# Nanobody design against sporulation protein YqfC

The target is sporulation protein YqfC from an unclassified Candidatus Epulonipiscium.

Target sequence: MNGVFDQMPVITILGNETLTIENFLNIIEYNDETIRLKLKIGIVAITGRQLEAKNMTQDQITIKGYIEGINFIKLGG

Starting nanobody, numbered sequentially along the chain: QVQLVESGGGLVQPGGSLRLSCAASGFTSSSYFMGWFRQDPGKEREFVAALFGSAGITAYADSVKGRFTISRDNAKNTLYLQMNNPKPEDTAVYYCARGSKKYFNQNDEYYDYWGQGTQVTVSS

Folding the sequences together gives this model.
């Protein structure tokens, strides 16, 4: 069973145009160039052009557009 | 003229429920990112929940996720916050706020119109 990883974020990238995040906690910032998400491990900033959330459930989000960067920002020190 | 009027606040028992309403006038609320914030006296305003985009994408503060639900009735131009299983920590003045048409951020500086607030008190 995959219970060891059921709370860890899972990021799946299809090329540079589709990104899915499972087990995200919250959306902090959203526009067509930057989407910031809170994860258990910290904040991920997705940068690019024409970014759009296409699907969202309580803990899964699919982002499409031209993805140019994915940066992880650590919570706390 | 843009106005936001909150209602539905009051005293609620822990484990109960309360529904807040925000009647919008002077603009079409479904065209904007709309949010709920809360504030204790002497503290900074805290993000609670937002609803954005025509697809109805939602965001929630960690402290309320799974307990509170934001929703919208477009025919009534009204935003709602359903508060289930409230805790004493949820005691605050709750504000409805209008964001932008294109940009969501949980920081309150990105919201240009605010209601007067409605008090929610969760008894111990």
């Amino acid at each position: 069973m995959n219970g060891v990883f059921d709370q860890m974020p899972v990021i799946t990238i299809l090329g540079n145009e589709t990104l899915t995040i499972e087990n995200f906690l919250n959306i902090i910032e959203y526009n067509d160039e930057t989407i910031r998400l809170k994860l258990k491990i910290g904040i991920v900033a997705i940068t690019g052009r024409q970014l759009e959330a296409k699907n969202m459930t309580q803990d899964q989000i699919t982002i499409k557009g031209y993805i140019e960067g994915i940066n992880f920002i650590k919570l706390g020190g | 003229q843009v106005q936001l009027v909150e209602s539905g606040g009051g005293l609620v028992q822990p484990g109960g429920s309360l529904r807040l309403s925000c009647a919008a006038s002077g603009f079409t609320s479904s065209s904007y990112f709309m949010g709920w914030f809360r504030q204790d006296p002497g503290k900074e305003r805290e993000f609670v929940a937002a609803l954005f985009g025509s697809a109805g994408i939602t965001a929630y503060a960690d402290s309320v996720k799974g307990r509170f639900t934001i929703s919208r009735d477009n025919a009534k131009n009204t935003l709602y916050l359903q508060m289930n299983n409230p805790k004493p920590e949820d005691t605050a003045v709750y504000y409805c706020a209008r964001g932008s048409k294109k940009y969501f951020n949980q920081n309150d500086e990105y919201y240009d119109y605010w209601g007067q607030g409605t008090q929610v008190t969760v008894s111990s």

Nothing was measured in the lab, and all structures and effects on binding here are computed predictions.

## CDR3 and CDR2

The first candidate made the change N105T in the binder's CDR3. The starting design could not be placed reliably on the target, so Asn105 had no known partners. Computed binding went down. The threonine variant had no reliable placement either, leaving no contacts to explain the drop.

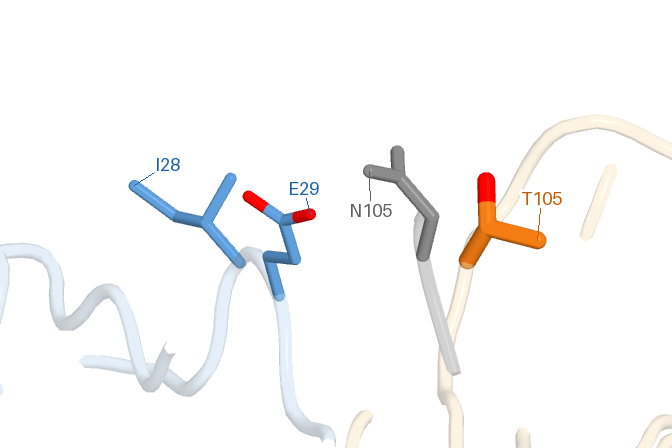
N105T near target Ile28 and Glu29, with the old side chain in gray, the new one in orange and target residues in blue. Dashes in these pictures mark polar contacts in a single prediction; the text counts only contacts that most of the models share.

Y103A and F104V shrank neighbouring CDR3 aromatics whose contacts were likewise unknown. Predicted binding was weaker, and the docking stayed uncertain. Removing both rings may have left too little surface to lay against the target.

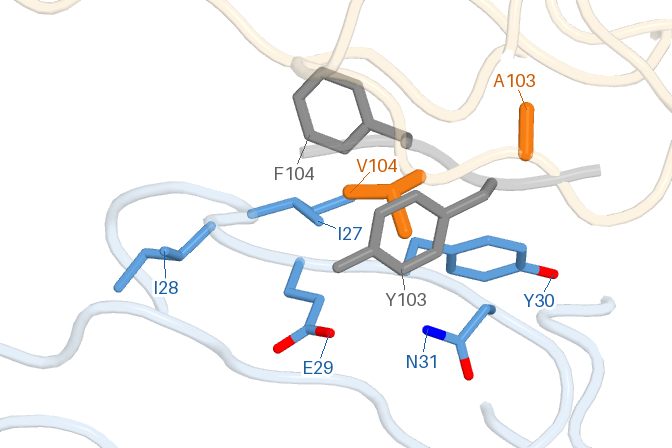
Y103A and F104V beside target Ile27 to Asn31.

Again from the starting design, T58V and A59P in CDR2 were combined with N105Q in CDR3, all at positions without established contacts. The result was a predicted loss. No clear binding mode emerged to show why.

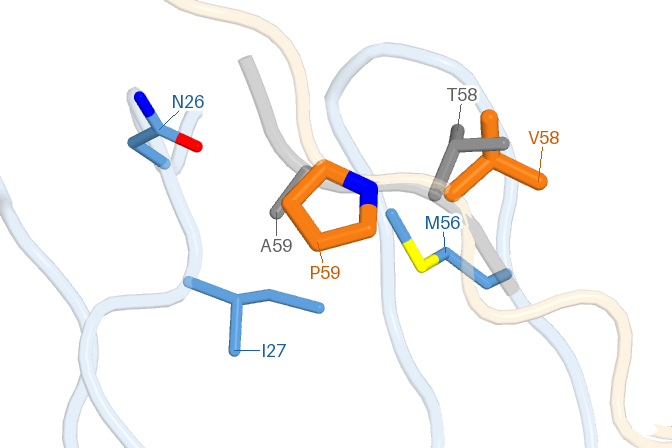
T58V and A59P near target Asn26, Ile27 and Met56.

F52Y added a hydroxyl to the binder's Phe52, a CDR2 residue with no assignable partners. Computed binding fell, and the complex remained ill defined. Since this change came alone, the position appeared to prefer the less polar ring.

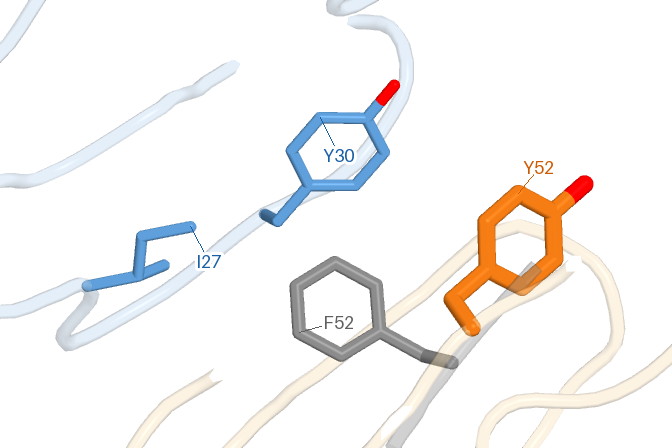
F52Y near target Ile27 and Tyr30.

The next candidate joined I57M in CDR2 with Y103H and F104Y in CDR3, where the old side chains also had no known contacts. Predicted binding was stronger, and this became the best design so far, now with a well-defined placement. Met57 rested on target Ala53 and Met56, and His103 on target Asn31. Tyr104 lay along target Ile27 to Tyr30, hydrogen bonding to the backbone of Ile27 and pairing its own backbone with that of Tyr30. Such a mix of packing and backbone bonds suits an exposed strand, though no one change could be credited.

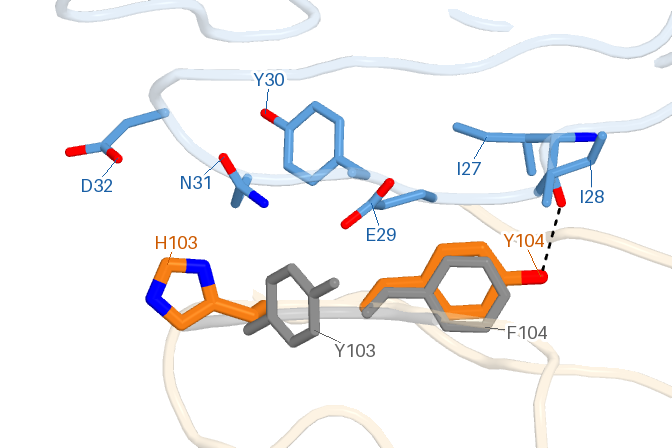
Y103H and F104Y along target Ile27 to Asp32.

## CDR2 and CDR3 along the target's strands

S54A altered a CDR2 serine with no lasting contact, while Y104L replaced the ring lying along target Ile27 to Tyr30. Computed binding dropped sharply, and the nanobody lost its defined position. Leucine has neither a flat face nor a hydroxyl, making it the likelier cause.

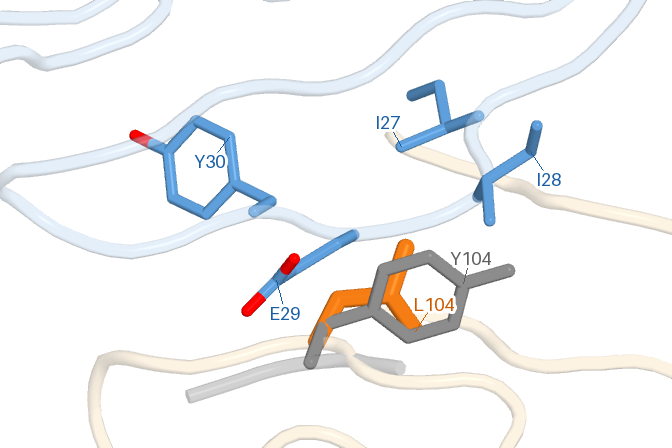
Y104L beside target Ile27 to Tyr30.

M57Y was paired with N105V. The binder's Met57 had rested on target Ala53 and Met56, while Asn105 only grazed target Ile28 and Glu29. A large predicted loss followed, with no trustworthy placement. A rigid ring may not fit where flexible methionine did, or branched valine may have strained CDR3.

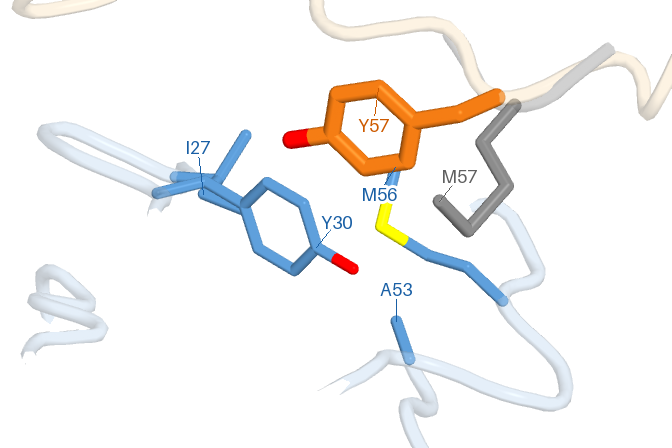
M57Y, laid onto the earlier design's pose, among target Ile27, Tyr30, Ala53 and Met56.

F52H and Y104L changed two binder rings that both leaned on target Ile27 and Tyr30. Predicted binding was much weaker, and the docking became uncertain. Together the changes probably stripped nonpolar cover from that patch, although Y104L had already featured in a large loss without F52H.

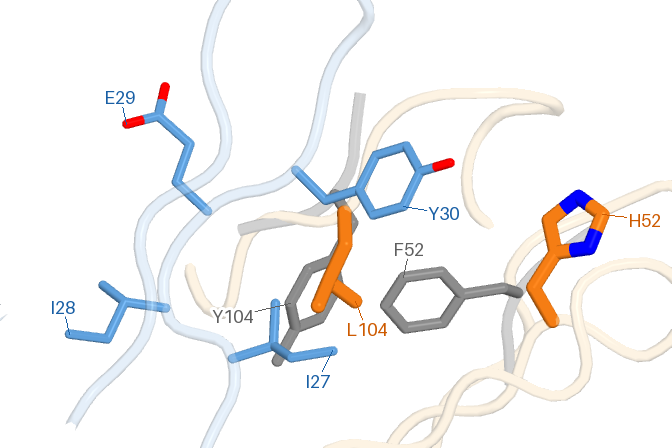
F52H and Y104L around target Ile27 to Tyr30.

## CDR3 from residue 103 to 108

H103R, N105S and D108P were tried together. His103 had lain against target Asn31, Asn105 had brushed target Ile28 and Glu29, and Asp108 had no regular partner. Computed binding went down, and the variant could not be placed reliably. Arginine's length or proline's constraint on the backbone could have disturbed the loop.

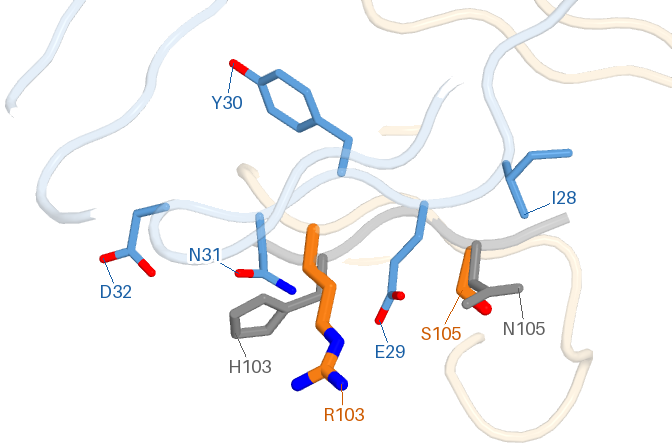
H103R and N105S near target Ile28 to Asp32.

N107D put a negative charge on a CDR3 residue that had no persistent contact with the target. Predicted binding was essentially unchanged, and the change was not kept. The aspartate also stayed clear of the target, which probably explains its small effect.

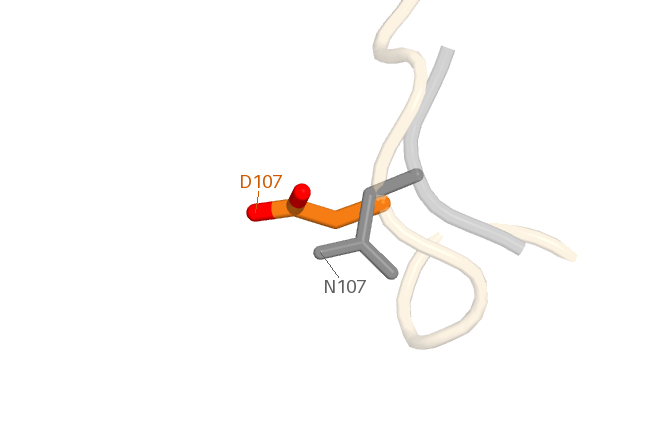
N107D, with no target residue close enough to be drawn.

Another candidate combined A59V in CDR2 with Y104F and N105G. Ala59 had grazed target Asn26 and Ile27, Asn105 had grazed target Ile28 and Glu29, and Tyr104 had lain along the same strand. Computed binding held about level, so the best design so far stayed in place.

Phe104 kept the backbone pairing with target Tyr30 and most of the packing, but lost the hydrogen bond to target Ile27 and the contact with Ile28. Val59 settled against target Ile27, and Gly105 remained marginal. The binder also gained hydrogen bonds from Asp62 to target Asn26 and from Gln106 to the backbone of target Ile27. These gains may have offset the missing hydroxyl.

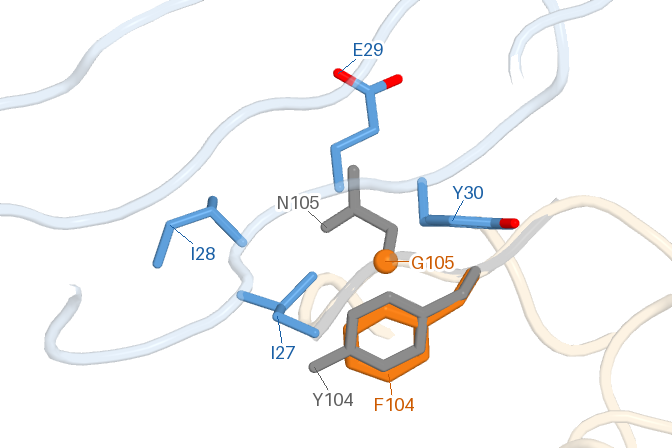
Y104F and N105G beside target Ile27 to Tyr30.

T58W, Y104W and Q106M came next. Thr58 had only skimmed target Met56, and Tyr104 had covered target Ile27 to Tyr30. Gln106 had hydrogen bonded to target Asn26, packed against target Ile28 and paired with its backbone. This was a predicted loss, with no dependable placement. The tryptophans may have been too bulky, and methionine lacks glutamine's hydrogen-bonding amide.

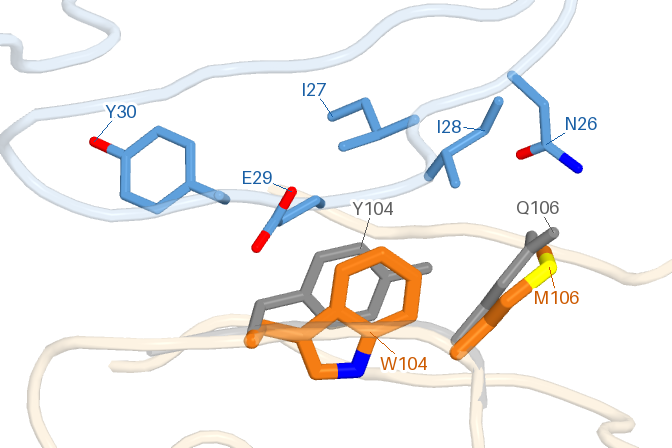
Y104W and Q106M along target Asn26 to Tyr30.

## CDR1 and the flanks of CDR3

S29L changed a CDR1 serine with no regular target contact, and N105S shortened the residue brushing target Ile28 and Glu29. Computed binding rose greatly, and both changes were carried forward. Leu29 still had no steady partner and Ser105 remained peripheral, but the binder's Asp62 gained a hydrogen bond to target Asn26. That bond had also appeared in the level result with Y104F, so the contacts hardly explain a gain this large. An effect on loop shape is possible.

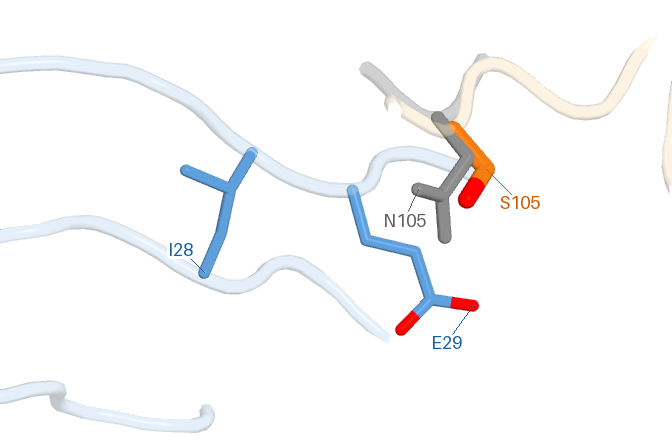
N105S near target Ile28 and Glu29.

G99S added a small side chain at the base of CDR3, where glycine had no lasting contact. Predicted binding was stronger, making this the best design so far. Ser99 did not engage the target itself, but the binder's Phe33 now packed against target Tyr30. Serine, being less flexible than glycine, may have steadied the neighbouring loops.

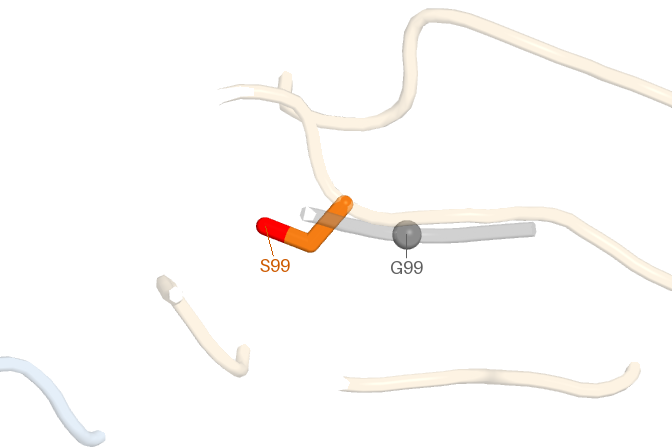
G99S, with no target residue near enough to be drawn.

## The CDR loops around target Tyr30 and Glu52

F33Y in CDR1 came with S54D and A55N in CDR2. The binder's Phe33 had lain against target Tyr30, Ser54 by now hydrogen bonded to target Glu52, and Ala55 had no steady partner. The candidate gave a predicted gain, and all three changes were kept. Tyr33 retained the ring contact, and the binder's Asn55 lightly met target Ala53 and Lys54. Asp54 traded a hydrogen bond for a like charge close to target Glu52, which is normally unfavorable. The contacts therefore did not explain the gain, which may have come despite the aspartate.

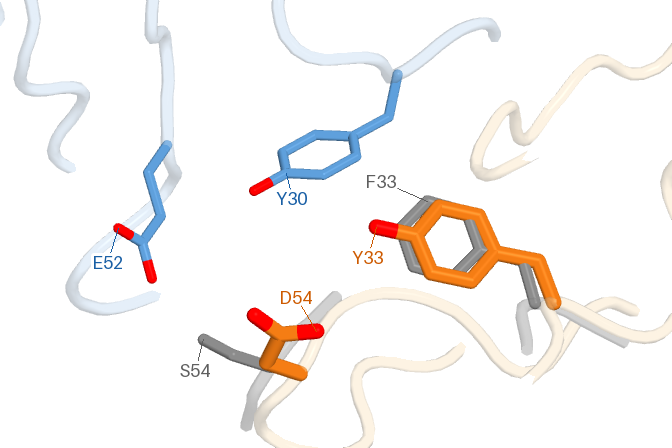
F33Y and S54D with target Tyr30 and Glu52.

D54S restored the serine near target Glu52, alongside H103R and Q106K. At this stage His103 both packed against and hydrogen bonded to target Glu29 and Asn31, while Gln106 lay against target Ile28 with their backbones paired. Computed binding fell steeply, and the placement became unreliable. Ser54 had been tolerated before, so the long, positively charged CDR3 side chains were the likelier cause, even with acidic target Glu29 nearby.

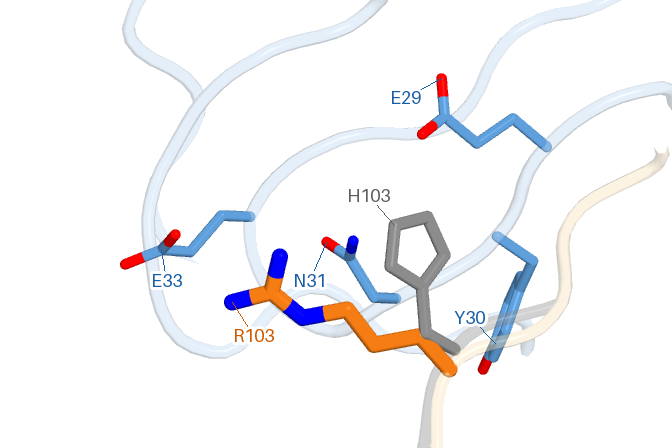
H103R, laid onto the earlier design's pose, near target Glu29, Tyr30, Asn31 and Glu33.

Y33V, N55F and K102Y touched all three CDRs. The binder's Tyr33 had packed against target Tyr30, its Asn55 had grazed target Ala53 and Lys54, and Lys102 had grazed target Tyr30 and Asn31. Predicted binding was far weaker. Val33 no longer held contact with the target, while Phe55 and Tyr102 made only glancing contacts. Losing the ring against target Tyr30 was the most plausible reason.

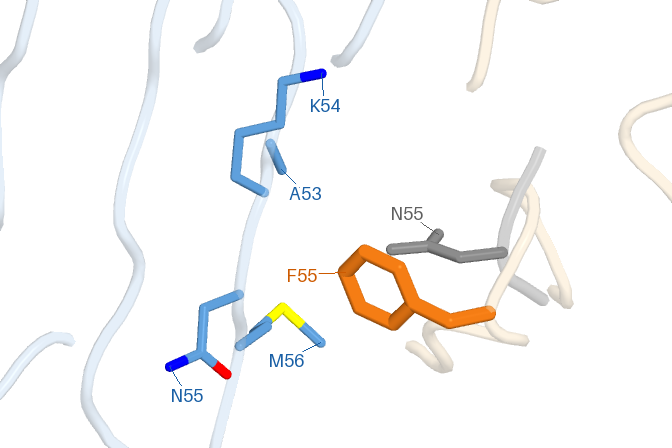
N55F beside target Ala53 to Met56.

F52M and H103W replaced the binder's ring on target Ile27 and Tyr30 and its histidine bonded to target Glu29 and Asn31. The predicted loss was large, and no clear binding mode survived. Tryptophan may be too big to reproduce histidine's hydrogen bonds, and methionine lacks phenylalanine's flat face.

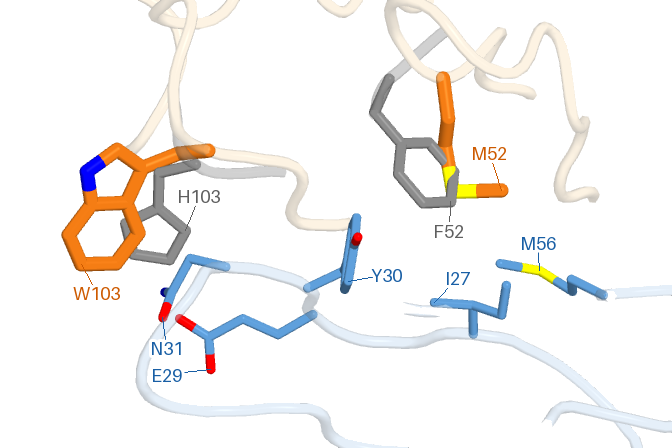
F52M and H103W near target Ile27, Glu29, Tyr30, Asn31 and Met56.

F52M was also tried with T58I. Phe52 had spanned target Ile27 and Tyr30, whereas Thr58 only skimmed target Met56. Computed binding went far down. Met52 kept target Tyr30 but lost Ile27, and Ile58 remained marginal. The binder's Asp54 no longer sat close to target Glu52, yet that relief did not rescue the candidate. The reduced packing at position 52 was the likelier cause.

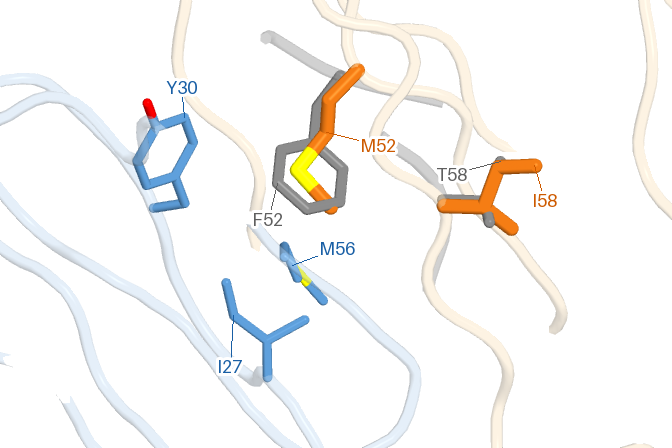
F52M and T58I near target Ile27, Tyr30 and Met56.

## The whole interface

The best design overall was the candidate that added F33Y, S54D and A55N, on top of I57M, Y103H, F104Y, S29L, N105S and G99S. Its predicted binding was far stronger than the starting design's, and its interface was modelled with confidence.

Final sequence: QVQLVESGGGLVQPGGSLRLSCAASGFTLSSYYMGWFRQDPGKEREFVAALFGDNGMTAYADSVKGRFTISRDNAKNTLYLQMNNPKPEDTAVYYCARSSKKHYSQNDEYYDYWGQGTQVTVSS

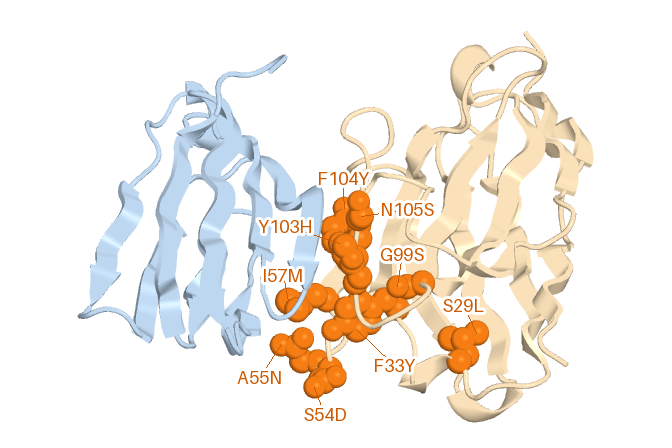
The final complex, with the target in pale blue, the binder in pale orange and side chains that differ from the start as orange spheres.

The predictions favored a binder that followed the target's strand from Leu25 to Asn31 and surrounded target Tyr30 with rings and nonpolar side chains. In CDR3, that meant compact, polar His103 against target Glu29 and Asn31, with Tyr104 and Gln106 pairing backbones with target Tyr30 and Ile28. Phenylalanine at 104 was tolerated alongside other changes. The binder's other loops supplied an aromatic at 33 on target Tyr30, Phe52 across target Ile27 and Tyr30, and flexible Met57 against target Tyr30, Ala53 and Met56.

The framework, never varied, added polar contacts. The binder's Tyr60 backbone and Asp62 hydrogen bonded to target Asn26, Asp62 formed a salt bridge with target Lys38, and Lys65 bonded to the backbone of target Leu25. Small serines at binder positions 99 and 105 accompanied predicted gains with little or no direct contact.

The predictions disfavored giving up the rings at binder positions 33, 52 and 104, making 52 more polar, placing arginine at 103 or tryptophan at 103 or 104, and replacing Met57 or Gln106. Most of these changes came in combinations, so their separate costs remained uncertain, as did the value of an acid at binder position 54 beside target Glu52.